# Side-chain changes in a minibinder against a bacterial cupin

The starting design is a 74-residue minibinder that rests two helices against its target, a bacterial cupin type-2 domain-containing protein. All structures and binding outcomes here are computed, and none has been measured.

Target sequence: MSSKEITHHRWSDIPRETVSHMIDRKIITGDGIMIAQIFLKQGAIVPRHQHHNEQVTYILEGRLRFFLGEDETRVVDVGAGEVLHIPAWAWHKAEALEDTLDVDVFSPPRQDWLDKTDDYLRQGNR

Starting design: PLSPEERERREIRRELNAIVIEYLRGVLREVRAEVAAFREAHPGDHEGARALQAEGYRRVDREAQALFSEVEEI

Predicted structure:
């Protein structure tokens, strides 16, 4: 879709993609930014990874435990109403402590999500 | 429990990772510049601009995978 046109979206109209048996997502993307809703069942794992996209994570419901840094020694719990800013290339891992509704914003958009080549996320949940 | 040798390799990997990241930031800037130039030259071709951008981000992902894998082998 053209980057010049203003568009209005309702999350209820956005297809819900099953990523794994514990993680679903909905994606809205523009040319320079992506916003997504991530639905995580309690116990879901987002494996340790890094990416070129700067990320803001805003938890609407539930609670995620993040393990930050290359050695994962910094642990931060992010609950409803709270925000975590993840700079480009910063290592992070997450575990859902409860059923969680997570809103992620990425700049630039996650091309691997659009192409469905994000195998690490699809393989990491048990 | 890291030996001196293991600690030295970990430090080397960290330094190489930083170099790789700076290189990839440069590739990303190049991709953004290429897309911007395309948009200026072809302002009505939104589909072409999106395709060029998608290919550019795929390049960054491919190069990152290759380079970080090489660092891990050290």
């Amino acid at each position: 879709m053209s980057s010049k046109e203003i568009t209005h979206h309702r999350w209820s109209d956005i297809p819900r993609e099953t990523v794994s048996h514990m993680i679903d997502r909905k994606i809205i993307t523009g040319d320079g930014i992506m916003i997504a809703q991530i639905f995580l069942k309690q116990g879901a794992i987002v494996p340790r990874h890094q990416h070129h996209n700067e990320q803001v994570t805003y938890i609407l419901e539930g609670r995620l435990r993040f393990f930050l840094g290359e050695d994962e020694t910094r642990v931060v719990d992010v609950g409803a109403g709270e925000v975590l800013h993840i700079p480009a290339w910063a290592w992070h891992k997450a575990e859902a402590l409860e059923d969680t509704l997570d809103v992620d914003v990425f700049s630039p958009p996650r091309q691997d999500w659009l192409d469905k080549t994000d195998d690490y996320l699809r393989q990491g949940n048990r | 429990p890291l030996s001196p040798e293991e600690r030295e390799r970990r430090e080397i990997r960290r330094e190489l990772n930083a170099i790789v990241i700076e290189y990839l930031r440069g590739v990303l800037r190049e991709v953004r510049a290429e897309v911007a130039a395309f948009r200026e030259a072809h302002p009505g071709d939104h589909e072409g601009a999106r395709a060029l951008q998608a290919e550019g981000y795929r390049r960054v992902d491919r190069e990152a995978q290759a380079l970080f894998s090489e660092v891990e082998e050290i």

The binder's first helix lays Ile21 and Leu24 against target Trp89. Its second helix reaches from target Asp31, past Pro108 and His52, to Gln50 and Trp89. Each variant is made from the best design so far, and its changes carry forward only where stated.

## Phe68His

Problem: Does Phe68His sacrifice binding strength?

Solution: Yes, predicted strength falls. On the second helix, Phe68 lies against target Gln50 and Trp89. Histidine hydrogen-bonds to Gln50 but leaves Trp89, and binder Glu72 now sits near the like charge of target Glu70. The new bond apparently cannot repay those costs.

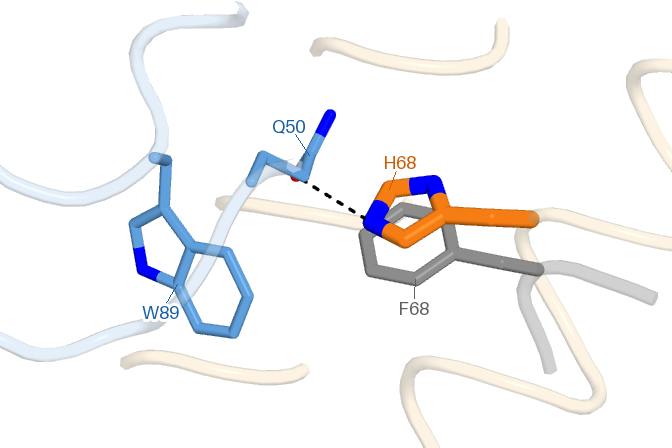
Phe68His, with the old side chain gray, the new one orange, and target Gln50 and Trp89 blue. Each close-up shows one of several predicted models, with close polar atoms joined by dashes; a bond that most other predictions lack is treated as absent in the text.

## Ile21Trp

Problem: Predict the direction in which Ile21Trp shifts affinity.

Solution: Downward; computed affinity drops sharply. Ile21 rests on target Trp89, and with tryptophan the binder cannot be placed reliably. The double ring may be too bulky here.

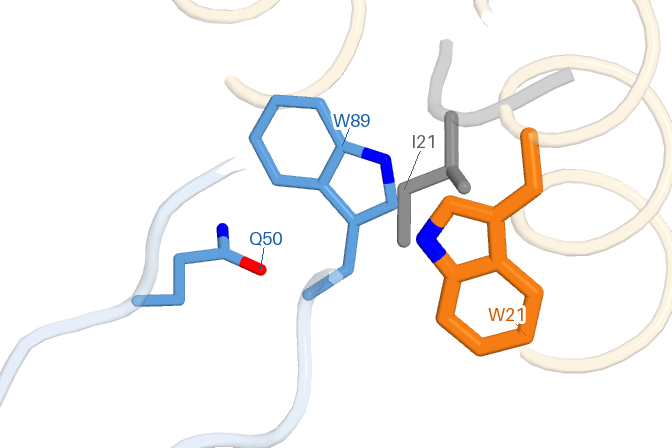
Ile21Trp beside target Gln50 and Trp89.

## Leu28Val

Problem: Is binding preserved in the Leu28Val variant?

Solution: Yes, predicted binding is essentially preserved, though the change is not kept. Either side chain only grazes target His52 from the first helix, so shortening it probably costs little.

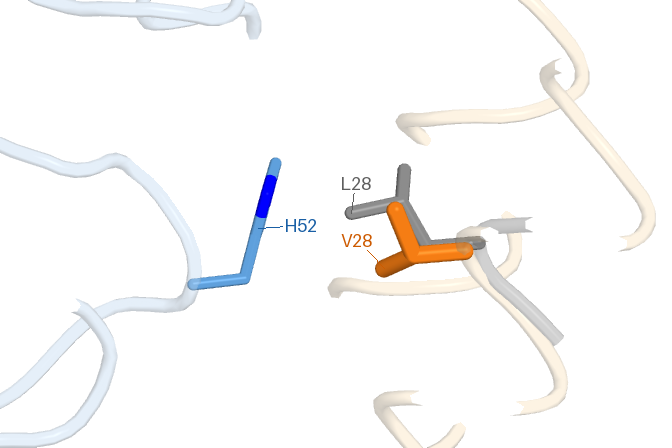
Leu28Val beside target His52.

## Asp61Asn

Problem: Explain what Asp61Asn does to binding.

Solution: It enhances predicted binding and is carried forward. Asp61, on the second helix, holds a negative charge near target Asp112. Asparagine is similar in size but neutral, which probably relieves repulsion. Binder Tyr57 also gains contact with target His52, and Val60 with target Trp89, although Arg39 loses its salt bridge to target Asp31.

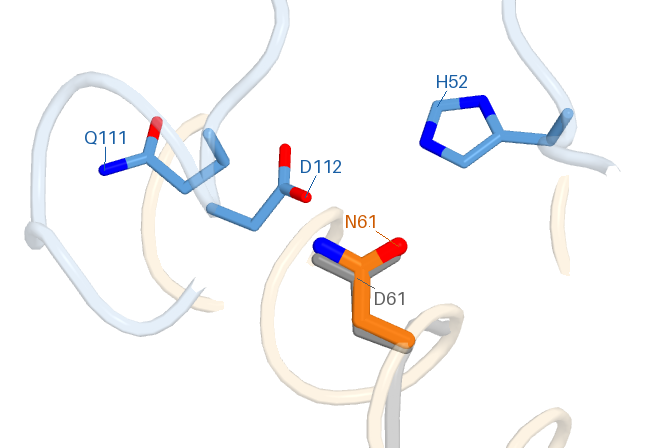
Asp61Asn with target His52, Gln111 and Asp112.

## Arg50Leu+Gln53Arg+Tyr57Val

Problem: With Arg50Leu+Gln53Arg+Tyr57Val, would the binder hold on more firmly?

Solution: No, it is predicted to hold far less firmly, and no dependable bound arrangement emerges. Beforehand, Arg50 skims target Asp31, Gln53 hydrogen-bonds to that residue's backbone, and Tyr57 covers target His52, Pro108 and Gln111. The second helix may lose its footing, but no single change can be blamed.

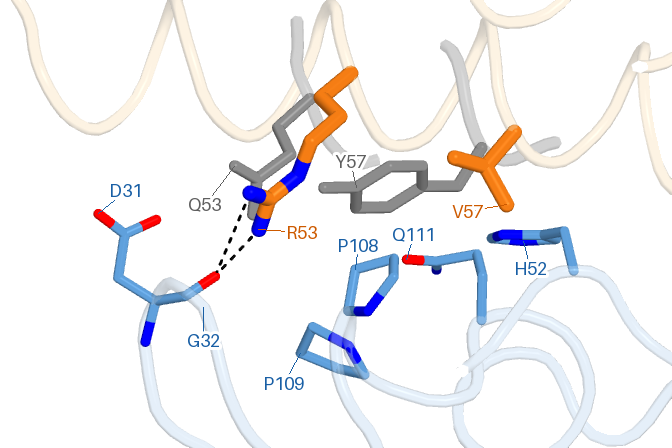
Tyr57Val and Gln53Arg with target Asp31, His52, Pro108 and Gln111.

## Arg50Tyr

Problem: Does Arg50Tyr sacrifice binding strength?

Solution: Yes, modelled binding weakens. Tyrosine lies against target Asp31, which arginine only brushes, but removes a positive charge near that acid. This may explain the decline, along with binder His46 losing its hydrogen bond to target Ser3.

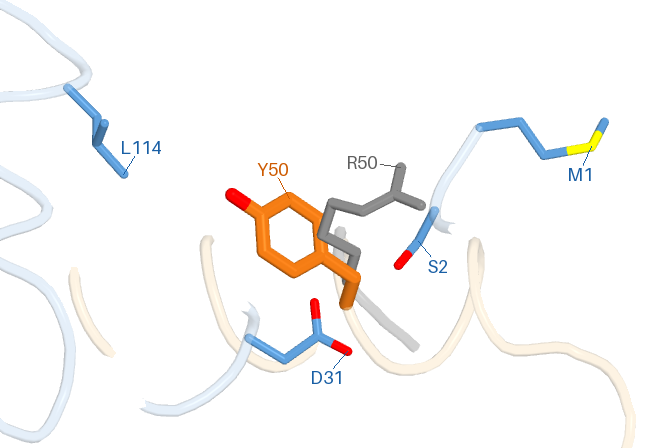
Arg50Tyr with target Met1, Ser2, Asp31 and Leu114.

## Tyr57His

Problem: Predict the direction in which Tyr57His shifts affinity.

Solution: Upward; predicted affinity rises, and the change is kept. Both rings contact target His52, Pro108 and Gln111, while binder His46 loses its bond to target Ser3. The smaller ring may fit better, but the contacts do not explain the gain.

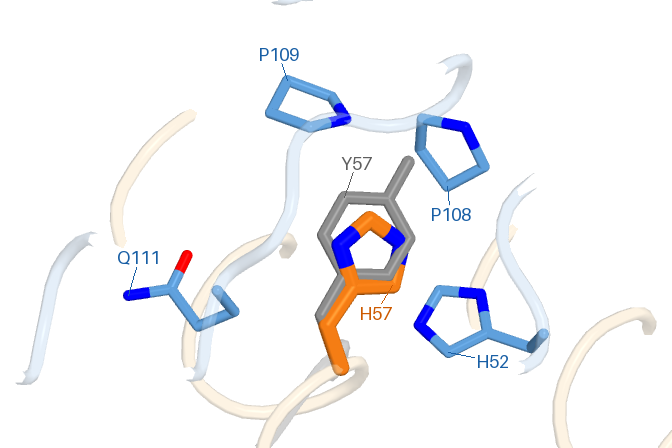
Tyr57His with target His52, Pro108, Pro109 and Gln111.

## Arg14Lys+Arg25Lys+Arg32Glu

Problem: Is binding preserved in the Arg14Lys+Arg25Lys+Arg32Glu variant?

Solution: Predicted binding is preserved and improved, so these first-helix changes carry forward. Lys14 retains the salt bridge to target Asp71 and adds packing against Glu70 and Asp71. Lys25 settles on target Trp89, which arginine only grazes, while position 32 makes no lasting contact either way.

Elsewhere, binder Asn17 reaches target Glu70, Leu28 meets target His52, and Phe68 gains target Trp91, while binder Val60, Ala64 and Phe68 leave Trp89. The first helix may seat better, though the credit cannot be divided.

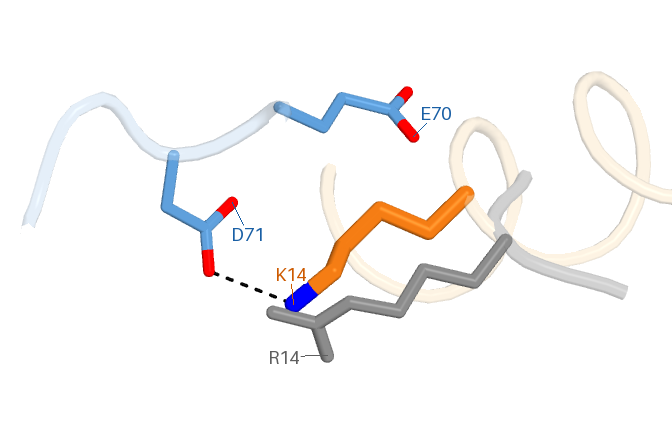
Arg14Lys beside target Glu70 and Asp71.

## Tyr23Phe+Leu28Met+Asn61Asp

Problem: Explain what Tyr23Phe+Leu28Met+Asn61Asp does to binding.

Solution: It greatly impairs predicted binding. Position 23 stays off the interface, Met28 loosens contact with target His52, and Asp61 again brings negative charge near target Asp112. Given the Asp61Asn result, repulsion probably contributes.

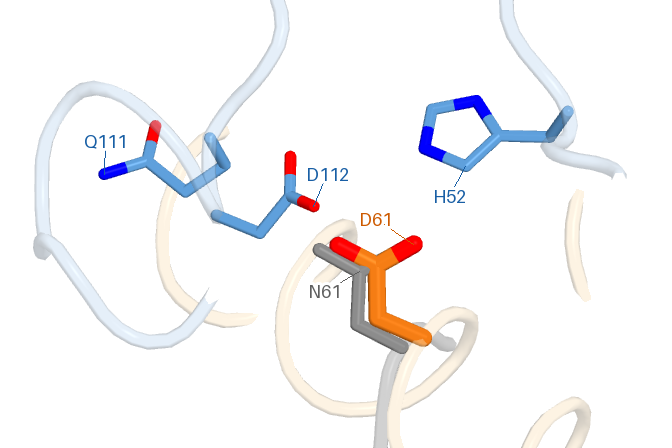
Asn61Asp with target His52, Gln111 and Asp112.

## Lys25Asn+His46Pro+Ala54Arg

Problem: With Lys25Asn+His46Pro+Ala54Arg, would the binder hold on more firmly?

Solution: No, the computed hold is weaker. Asn25 trades packing against target Trp89 for a hydrogen bond. Pro46 and Arg54 replace glancing contacts with closer ones, to target Ser2 and Gln111 respectively. Losses elsewhere may outweigh these: binder Asn17 leaves target Glu70, His57 leaves target His52, and Gln53 loses its backbone bond.

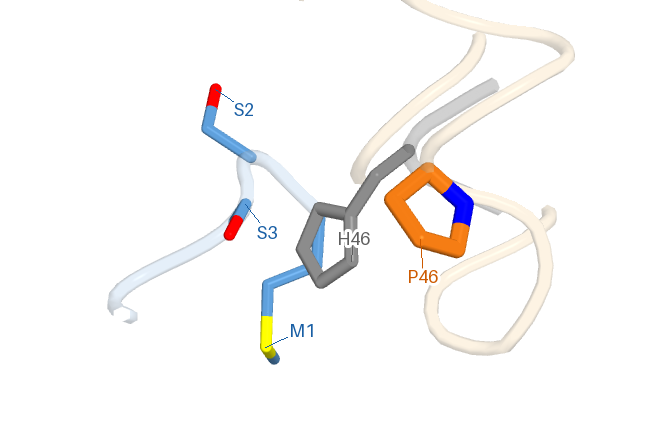
His46Pro with target Met1, Ser2 and Ser3.

## Val60Tyr

Problem: Does Val60Tyr sacrifice binding strength?

Solution: Yes, the predicted loss is large. Val60, on the second helix, rests on target His52. Tyrosine adds a hydrogen bond there and reaches target Trp89, but binder Asn17, His57 and Phe68 lose target Glu70, His52 and Trp91 respectively. Its bulk probably displaces the binder.

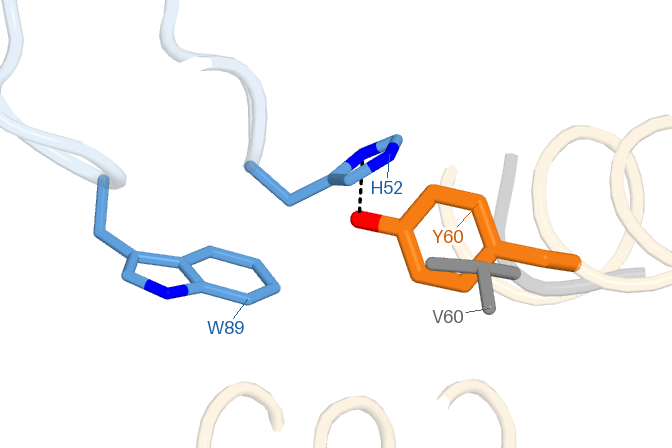
Val60Tyr beside target His52 and Trp89.

## Val60Ile

Problem: Predict the direction in which Val60Ile shifts affinity.

Solution: Neither direction; expected affinity is about the same, and valine stays. Isoleucine keeps the contact with target His52, although binder His57 loses its own. One extra carbon seems tolerable.

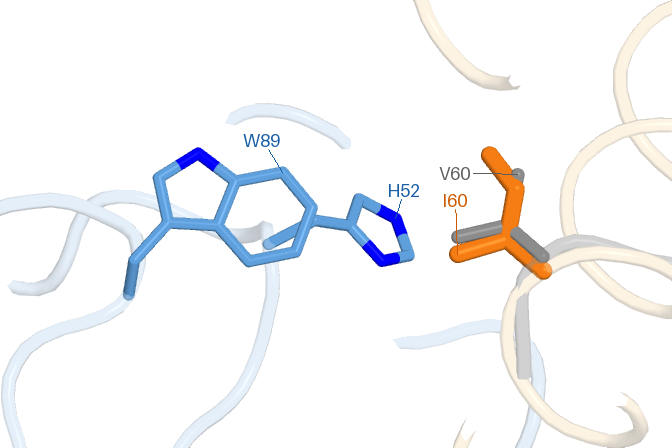
Val60Ile beside target His52 and Trp89.

## Leu24Val+Val60Ile+Glu72His

Problem: Is binding preserved in the Leu24Val+Val60Ile+Glu72His variant?

Solution: No, predicted binding is greatly reduced. Val24 still meets target Trp89 and Ile60 target His52, but His72, on the second helix, forfeits a salt bridge to target Arg48. Binder Lys14 also loses its bridge to target Asp71. Since Val60Ile alone is tolerated, suspicion falls on the other changes or the combination.

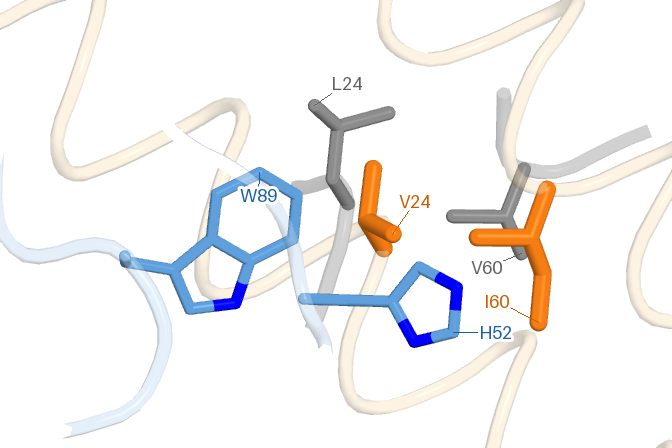
Val60Ile and Leu24Val with target His52 and Trp89.

## Ile21Glu+Leu24Ala+His57Tyr

Problem: Explain what Ile21Glu+Leu24Ala+His57Tyr does to binding.

Solution: It impairs modelled binding, although all three positions keep their partners. Charged Glu21 and small Ala24 probably make poorer nonpolar cover for target Trp89, and Tyr57 reverses an earlier gain. Any of these could contribute.

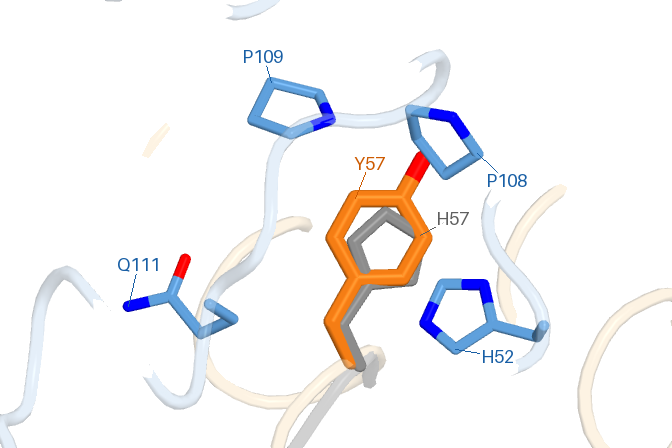
His57Tyr with target His52, Pro108, Pro109 and Gln111.

## Lys25Tyr

Problem: With Lys25Tyr, would the binder hold on more firmly?

Solution: No, it is expected to hold far less firmly. Lysine's flexible chain lies against target Trp89, where a rigid ring may not fit. The variant's placement is too uncertain to confirm this.

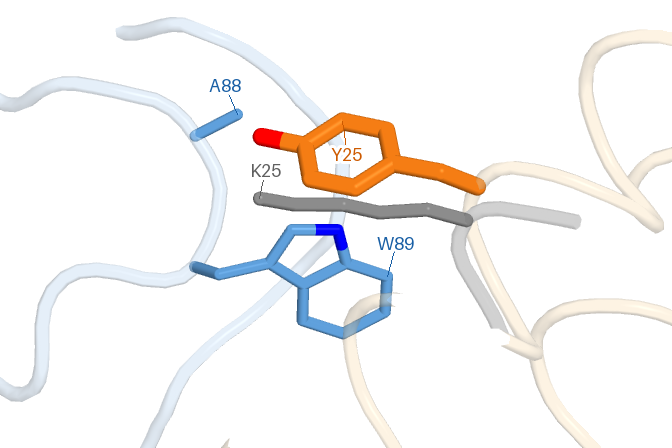
Lys25Tyr beside target Ala88 and Trp89.

## Ile21Asp+His46Pro+Ala54Arg

Problem: Does Ile21Asp+His46Pro+Ala54Arg sacrifice binding strength?

Solution: Yes, predicted strength falls steeply. Asp21 leaves target Trp89 to hydrogen-bond with target Gln50, Pro46 has no lasting contact, and Arg54 leans on target Gln111. Binder Lys14 loses its salt bridge and Gln53 its backbone bond. Losing nonpolar contact at position 21 is a plausible cause, but is not isolated.

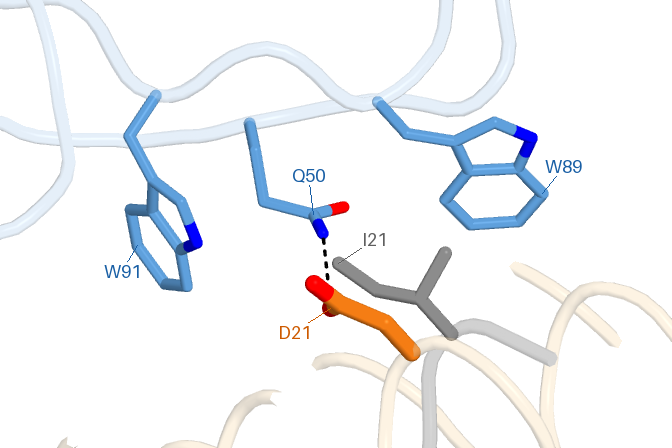
Ile21Asp with target Gln50, Trp89 and Trp91.

## Leu28Thr

Problem: Predict the direction in which Leu28Thr shifts affinity.

Solution: Downward; computed affinity drops. In the best design so far, Leu28 sits against target His52, which the shorter, polar threonine only brushes. Binder Glu72 also loses its bridge to target Arg48. Valine's earlier tolerance may reflect its nonpolar character or the looser contact in the starting design.

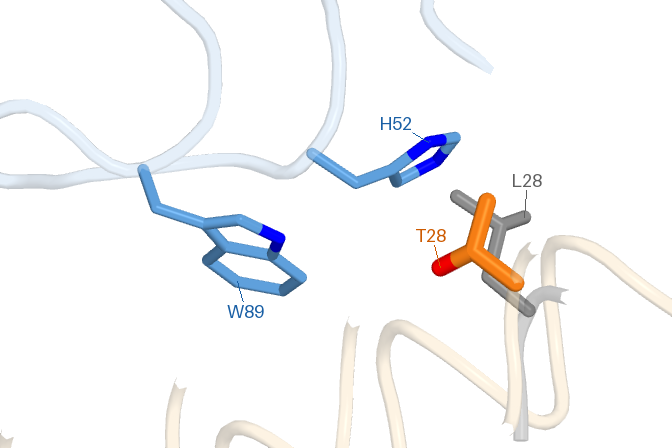
Leu28Thr beside target His52 and Trp89.

## The final design

The overall best is Arg14Lys+Arg25Lys+Arg32Glu+Tyr57His+Asp61Asn. It is predicted to bind far better than the start, with a confidently modelled interface.

Final sequence: PLSPEERERREIRKELNAIVIEYLKGVLREVEAEVAAFREAHPGDHEGARALQAEGHRRVNREAQALFSEVEEI

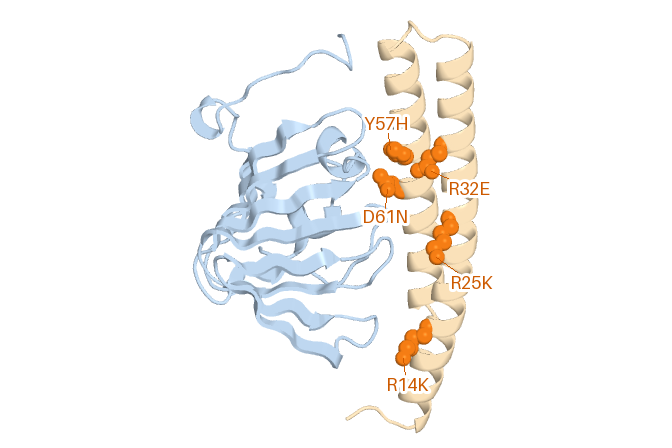
The final complex, with the target pale blue, the binder pale orange, and side chains that differ from the start as orange spheres.

## What this target wants from a binder

The predictions favor modestly sized side chains at the center: binder Ile21, Leu24 and Lys25 against target Trp89, and binder Leu28 and Val60 (or isoleucine) against target His52. Binder His57 suits target His52, Pro108 and Gln111, while the nonpolar ring of Phe68 suits target Gln50 and Trp91.

Around that center, they favor complementary charges, pairing binder Lys14, Arg50, Arg58 and Glu72 with target Asp71, Asp31, Asp115 and Arg48 respectively. Binder Asn17 hydrogen-bonds to target Glu70, Gln53 bonds to the backbone of target Asp31, and neutral Asn61 is preferred near target Asp112.

They disfavor large rings at binder positions 21, 25 and 60, an acid at 61, threonine at 28, tyrosine at 50 and histidine at 68. Acids at 21 also look unfavorable, though they appear only alongside other changes. A new hydrogen bond is predicted to be a poor trade here when it comes at the cost of existing packing.